# Editing a nanobody against isochorismatase

Our target is isochorismatase from Mycobacteriales: MSAQSGTVDRETIRTDVARLLEIEADELDPAVSLVDQGLDSVRLMALVERWRDAGADVDFVSLATEPQLEAWYDLLTAR

Our starting nanobody, numbered sequentially like the target: QLQLVESGGGLVQAGGSLRLSCTASGFGDFVGWFRQGPGKEREFVASIFWPLDWTNYADSVKGRFTISRDNAKNTLYLQMNSLKSEDTAVYYCAAMNLDERDYGGGGFEFAYWGKGTRVTVSS

This is the structural model for those sequences.
């Protein structure tokens, strides 16, 4: 159990990703690769920096390895 | 190859303001400013992901510096207010290359850099 207070919740993740991909949050399928929905390396780095600024302990490689929301929820919210 | 040209540096008294500019033939979506003070390593100052105006700042400059971009002019700005002697440095404009990654330095880095513009803050 992490004592970190700066974890990013699922709603924030969905909202940030939806804005970045220019789609509605309800159009995101947690099991579908975000690369297939338009995520690229620059946009992924922008997410990493944004979530690190919010206190999340995250890096590019971890997110790029399984680039879908269900995997990211495990990495970002269960710490 | 992308060419970045900084301008606006100079000598300014502590408490003063200065605006740096960086022009390029074309920026990618993720650009920023770095600086290197005398005897110090180069450090991050500010960045912007311009499609969403997501900005980040080093703690040492938060509230005093503002990064912005004029998309029509392909120009990146750094507005520096309440300058301190610790802000004395060569300031560099930097851009990320969308088509390249460099794992050699342990992460992803800005690939394109300007020559720098010197800012000297006197007390």
């Amino acid at each position: 159990m992490s004592a970190q207070s700066g974890t990013v919740d699922r709603e924030t993740i969905r909202t940030d990703v939806a804005r970045l991909l220019e789609i509605e949050a309800d159009e995101l399928d947690p099991a579908v690769s975000l690369v297939d929905q338009g995520l690229d390396s620059v946009r992924l780095m922008a997410l990493v920096e944004r979530w690190r600024d919010a206190g999340a302990d995250v890096d590019f490689v971890s997110l790029a390895t399984e680039p879908q929301l269900e995997a990211w929820y495990d990495l970002l919210t269960a710490r | 190859q992308l060419q970045l040209v900084e301008s606006g540096g100079g000598l300014v008294q502590a408490g003063g303001s200065l605006r740096l500019s960086c022009t390029a033939s074309g920026f990618g979506d993720f650009v920023g400013w770095f600086r290197q003070g005398p005897g110090k390593e180069r450090e991050f100052v500010a960045s912007i992901f311009w499609p969403l105006d997501w900005t980040n700042y080093a703690d040492s400059v938060k509230g005093r510096f503002t990064i912005s971009r004029d998309n029509a002019k392909n120009t990146l700005y750094l507005q520096m207010n309440s300058l301190k002697s610790e802000d004395t440095a060569v300031y560099y404009c930097a851009a990320m290359n969308l088509d390249e990654r460099d794992y050699g330095g342990g992460g992803f880095e800005f690939a394109y850099w300007g020559k720098g513009t010197r800012v000297t803050v006197s007390s």

Every structure and change in binding here comes from computer prediction, with nothing measured in the lab.

## Around target Met45 and Leu20

Let's begin with F30I, a variant predicted to lose affinity. Binder Phe30 rests against target Met45 and Glu49, and with isoleucine there, the binder cannot be placed reliably. Both residues are hydrophobic, so shape may matter: isoleucine branches right beside the backbone. The starting design remains our baseline until a candidate improves on it.

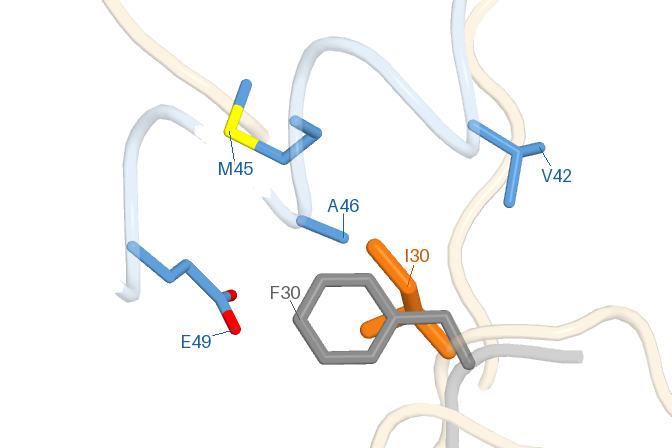
F30I, with the old side chain gray, the new one orange, and target Val42, Met45, Ala46 and Glu49 blue. Only one of the repeated predictions is pictured each time, with dashes for its possible hydrogen bonds; some don't hold up in repeat predictions, and the text doesn't count them.

Due to F30A and F108E together, the modelled interaction is undermined. Both original rings touch target Met45, and binder Phe108 also reaches target Phe60. We have probably uncovered a hydrophobic patch, though this candidate can't apportion the blame.

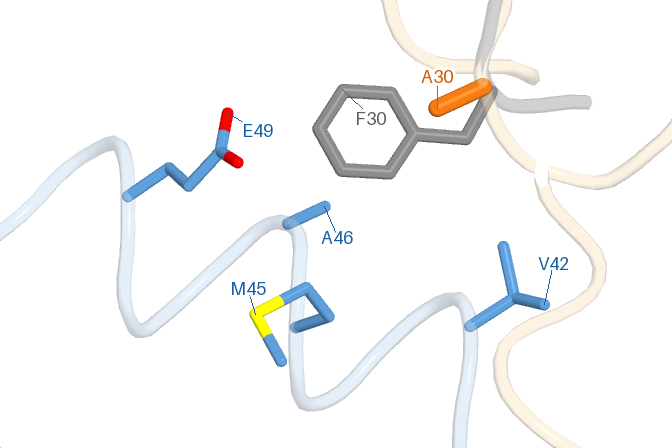
F30A, overlaid on the earlier pose, near target Met45 and Glu49.

Following F30Y and F49M, the complex is predicted to be less stable. Binder Phe49 lies against target Leu20, Val42, Arg43 and Ala46. Flexible methionine may fill that space poorly, or tyrosine's hydroxyl may be unwelcome at 30; no dependable structure tells us which.

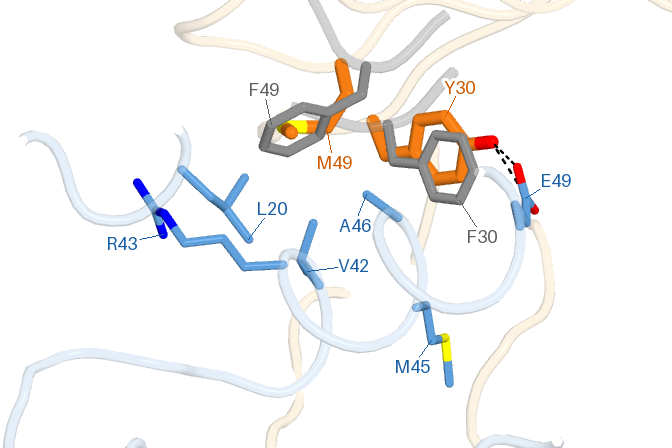
F30Y and F49M with target Leu20, Val42, Arg43 and Met45.

Consider W54K with F108V: we expect looser binding than the baseline. Binder Trp54 spans target Asp16, Leu20, Ala46, Leu47 and Arg50. Lysine lacks its broad face, while valine shortens the reach toward target Met45 and Phe60. Either could hurt.

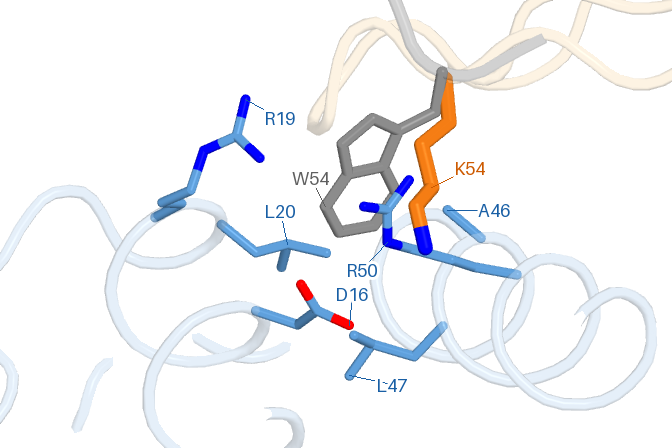
W54K, overlaid on the earlier pose, among target Asp16, Leu20 and Arg50.

The L52Y variant loses predicted affinity. Binder Leu52 nestles against target Arg19 and Leu20. Tyrosine may be too bulky there, although its own contacts remain uncertain.

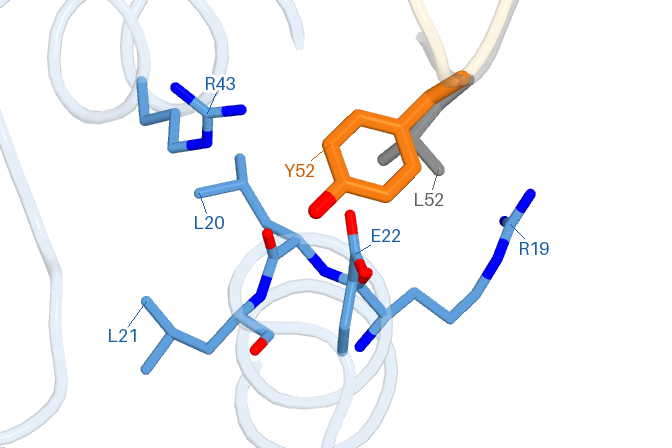
L52Y, overlaid on the earlier pose, beside target Arg19 and Leu20.

With W54Y and Y103I, the computed interaction is weakened. Binder Tyr103 only grazes target Phe60, whereas Trp54 is extensively engaged. That makes the smaller ring at 54 the likelier cause, but the edits aren't separated.

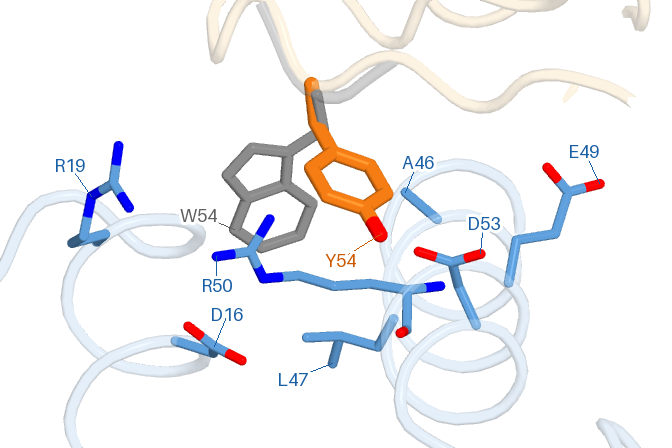
W54Y, overlaid on the earlier pose, near target Ala46, Leu47 and Arg50.

After W54Y and F108L, we expect a less stable complex. Both edits shrink side chains that cover hydrophobic surface: target Leu20 and Leu47 for the first, Met45 and Phe60 for the second. No convincing arrangement emerges, perhaps because too little cover remains.

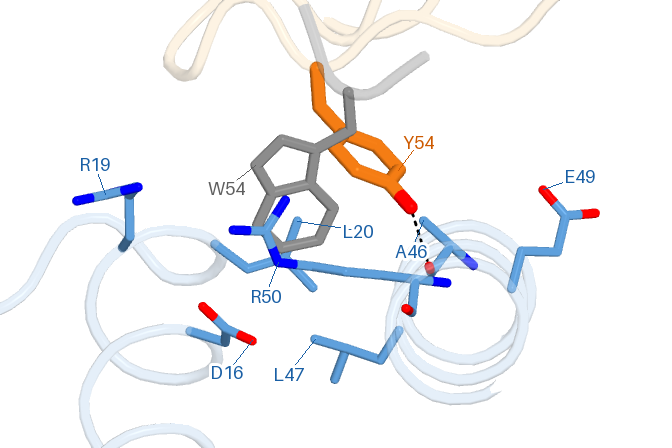
W54Y with target Leu20, Leu47 and Arg50.

Now take F108E alone, predicted to be looser than the baseline. A carboxylate replaces the ring that lay on target Met45 and Phe60. We can't locate it with confidence, but burying a charge against nonpolar neighbours is generally costly.

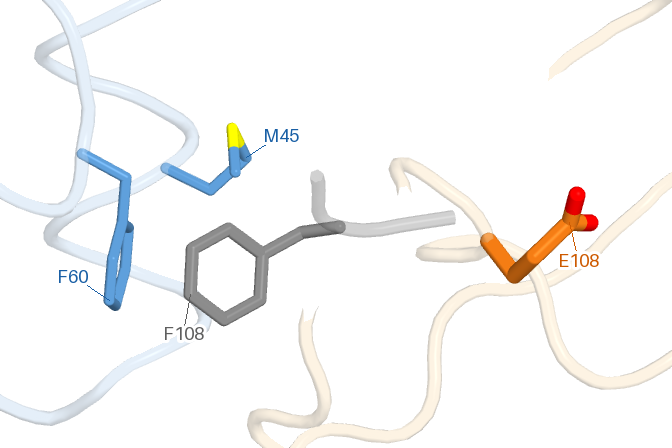
F108E, overlaid on the earlier pose, beside target Met45 and Phe60.

## The target helices carrying Leu20, Glu49 and Arg50

The candidate with L52Y and W54V is predicted to lose affinity. Both original residues touch target Leu20. Valine has little of tryptophan's reach, but L52Y is already unfavorable alone, so valine's share is unclear.

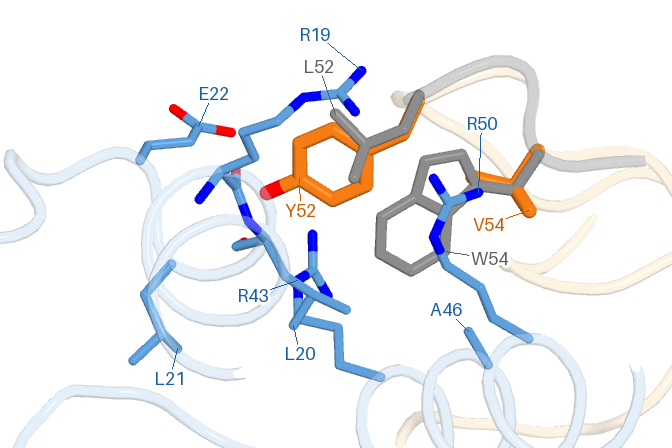
L52Y and W54V, overlaid on the earlier pose, near target Arg19, Leu20 and Arg50.

Owing to W54D and N56Y, the modelled interaction suffers. In the baseline, binder Asn56 hydrogen-bonds to target Glu49, and a much longer tyrosine may not preserve that bond. Aspartate could in principle pair with target Arg50, but it gives up tryptophan's nonpolar surface.

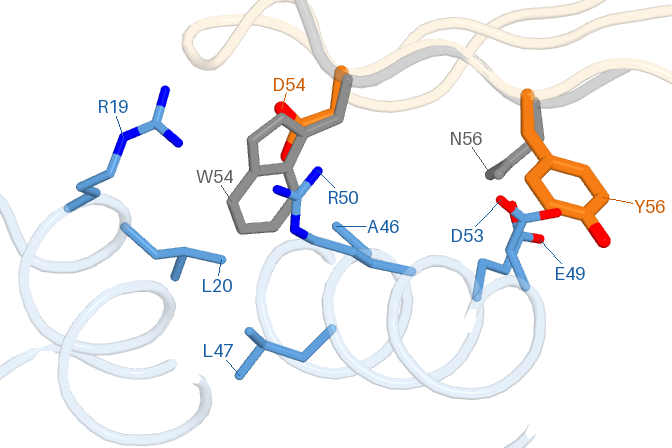
W54D and N56Y, overlaid on the earlier pose, near target Glu49 and Arg50.

Following W54R and N56Y, the computed complex is less stable. Those same baseline contacts are at stake, and again the binder finds no trustworthy position. Neither charge at 54 helps in this pairing, though the shared N56Y could explain both results.

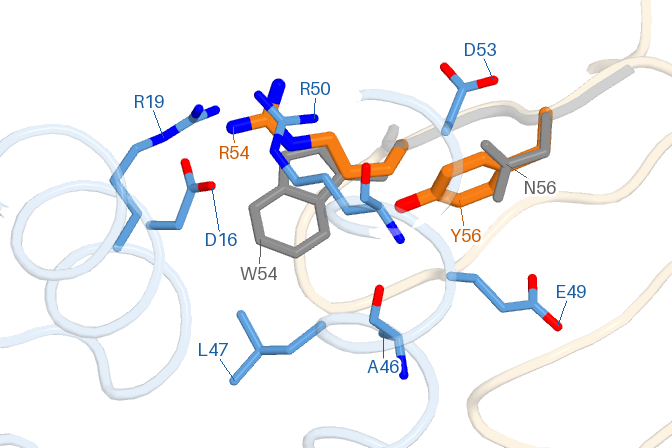
W54R and N56Y, overlaid on the earlier pose, near target Asp16, Glu49 and Arg50.

## Around target Met45 and Phe60

Here is F30A by itself, expected to bind more loosely than the baseline. Alanine's methyl group probably falls short of target Met45 and Glu49, which the ring reaches. We can infer that binder position 30 needs some bulk.

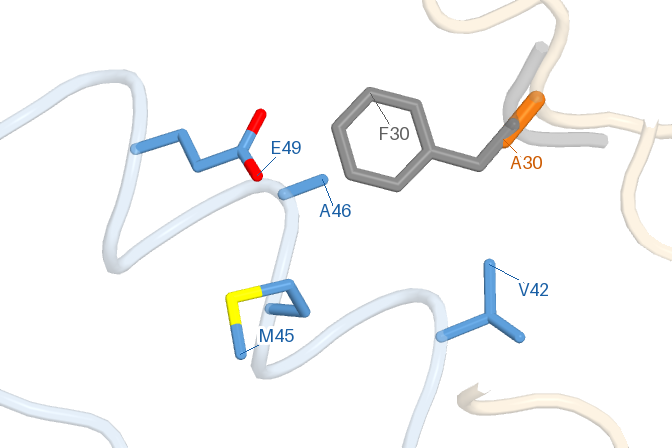
F30A with target Val42, Met45, Ala46 and Glu49.

The F108V variant loses affinity in the prediction. Valine is nonpolar, so hydrophobic character alone seems insufficient against target Met45 and Phe60. Its placement is unresolved, but it probably lacks phenylalanine's reach and flat face.

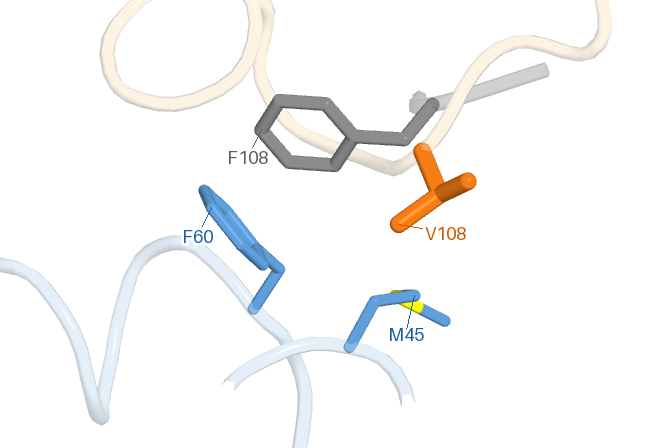
F108V beside target Met45 and Phe60.

Due to G106W, the predicted interaction is reinforced. Binder Gly106 has no side chain and makes no lasting contact. Tryptophan spreads across target Val35, Leu39, Asp40, Ser41, Leu44, Phe60 and Ala64, and the backbone of binder Gly107 gains a hydrogen bond to target Ser41. Covering this largely hydrophobic patch plausibly explains the gain. We carry G106W forward in our new baseline.

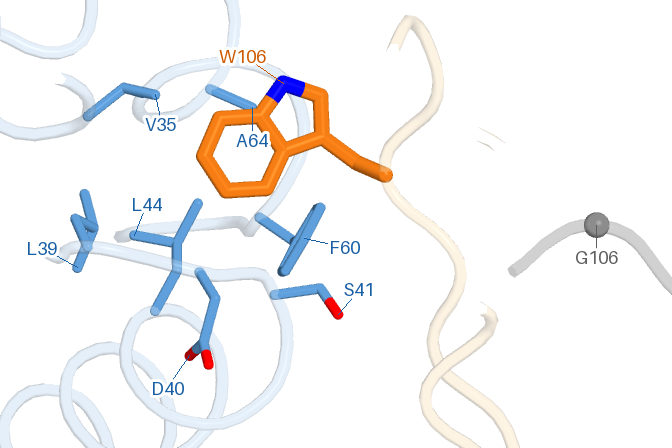
G106W, with the old binder overlaid on the new pose, among target Leu39, Asp40, Ser41 and Phe60.

## Along the target helix from Val42 to Glu49

Following F110Y, the modelled complex is about equally stable. Neither ring at binder position 110 holds a steady contact with the target. Elsewhere, binder Phe30 picks up target Val42 and Ala46, without evident benefit. The baseline keeps Phe110.

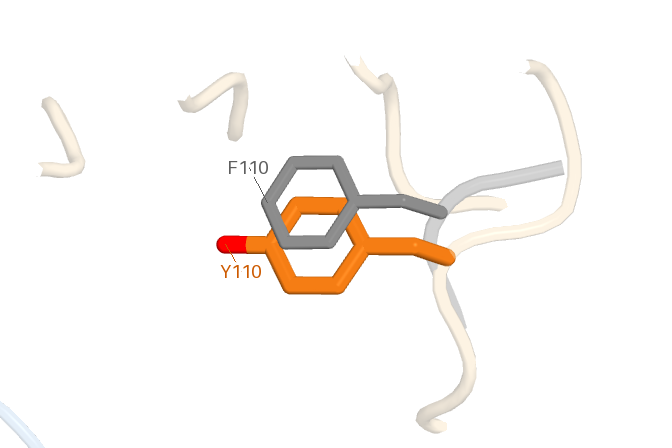
F110Y, with no target residue close enough to draw.

Turn to F49V, predicted to be far looser than the baseline. Here binder Phe49 sits on target Val42, Arg43 and Ala46. Valine likely leaves a hollow over little Ala46, and no reliable binding arrangement survives. We keep Phe49.

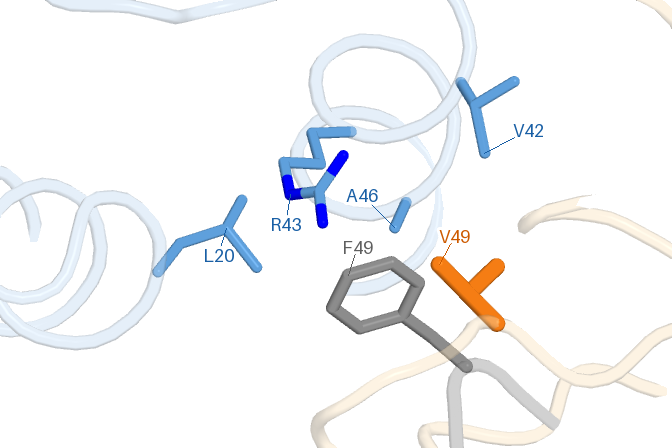
F49V with target Leu20, Val42, Arg43 and Ala46.

The candidate combining F30L and F110Y gains a great deal of predicted affinity. Binder Leu30 keeps phenylalanine's contact with target Met45 but releases Glu49. Binder Tyr110, at a previously unengaged position, now leans on that glutamate and hydrogen-bonds to it.

Other contacts shift too. Binder Phe44 meets target Glu49, and binder Asn56 settles against target Arg50, hydrogen-bonding to its backbone. Binder Phe108 lets go of target Met45.

Why does this differ from F110Y alone? Perhaps leucine, smaller than phenylalanine and branched farther out than isoleucine, covers Met45 while leaving Glu49 available to the tyrosine. We never see F30L alone, so that cooperation remains an inference. Both edits join the baseline.

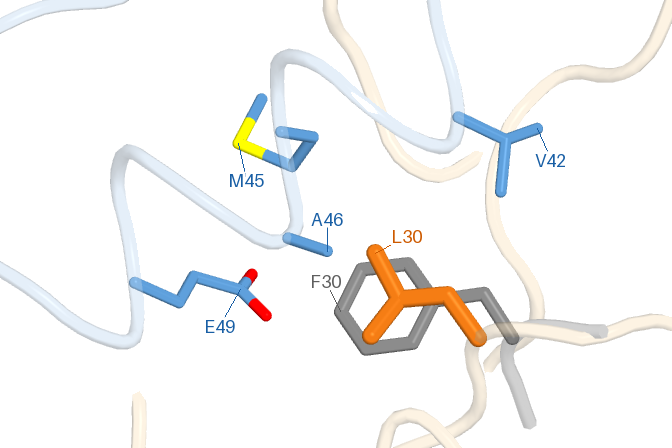
F30L with target Val42, Met45, Ala46 and Glu49.

## The whole interface

Our best design carries F30L, G106W and F110Y: QLQLVESGGGLVQAGGSLRLSCTASGFGDLVGWFRQGPGKEREFVASIFWPLDWTNYADSVKGRFTISRDNAKNTLYLQMNSLKSEDTAVYYCAAMNLDERDYGGWGFEYAYWGKGTRVTVSS

It is predicted to bind far better than the start, with moderate confidence in the modelled interface.

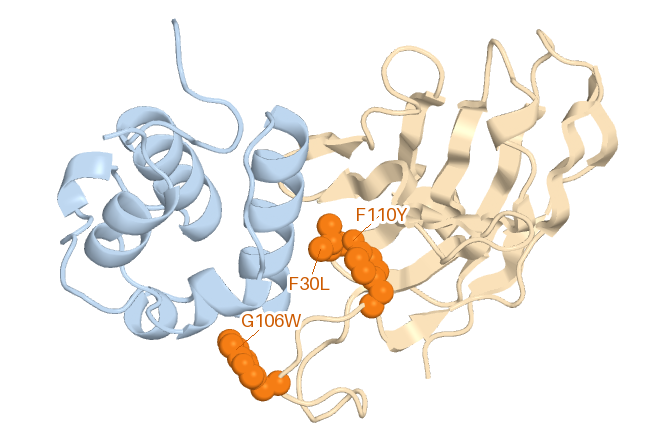
The final complex, with the target pale blue, the binder pale orange, and the F30L, G106W and F110Y side chains as orange spheres.

So what does this target want? The predictions favor large aromatic side chains: binder Phe49 over target Leu20, Arg43 and Ala46, Phe108 against target Phe60, and Trp106, whose contacts in the final model narrow to target Asp40 and Ser41. Binder Trp54, between target Leu20 and Arg50, also looks worth keeping, although it is only ever replaced alongside another edit.

They favor leucine at binder position 52, beside target Arg19 and Leu20, and at 30, on target Met45, when Tyr110 is there to hydrogen-bond to target Glu49. Around this core, the best model has binder Ser47 bonding to target Glu49, Asn56 to the backbone of target Arg50, and salt bridges from binder Asp29 to target Arg43 and binder Lys62 to target Asp53.

And what should we avoid in the binder? The predictions argue strongly against valine at 49, and also against valine or glutamate at 108, alanine or isoleucine at 30, and tyrosine at 52. Several of those replacements are hydrophobic, so each nonpolar site appears to need a side chain of suitable length and shape as well.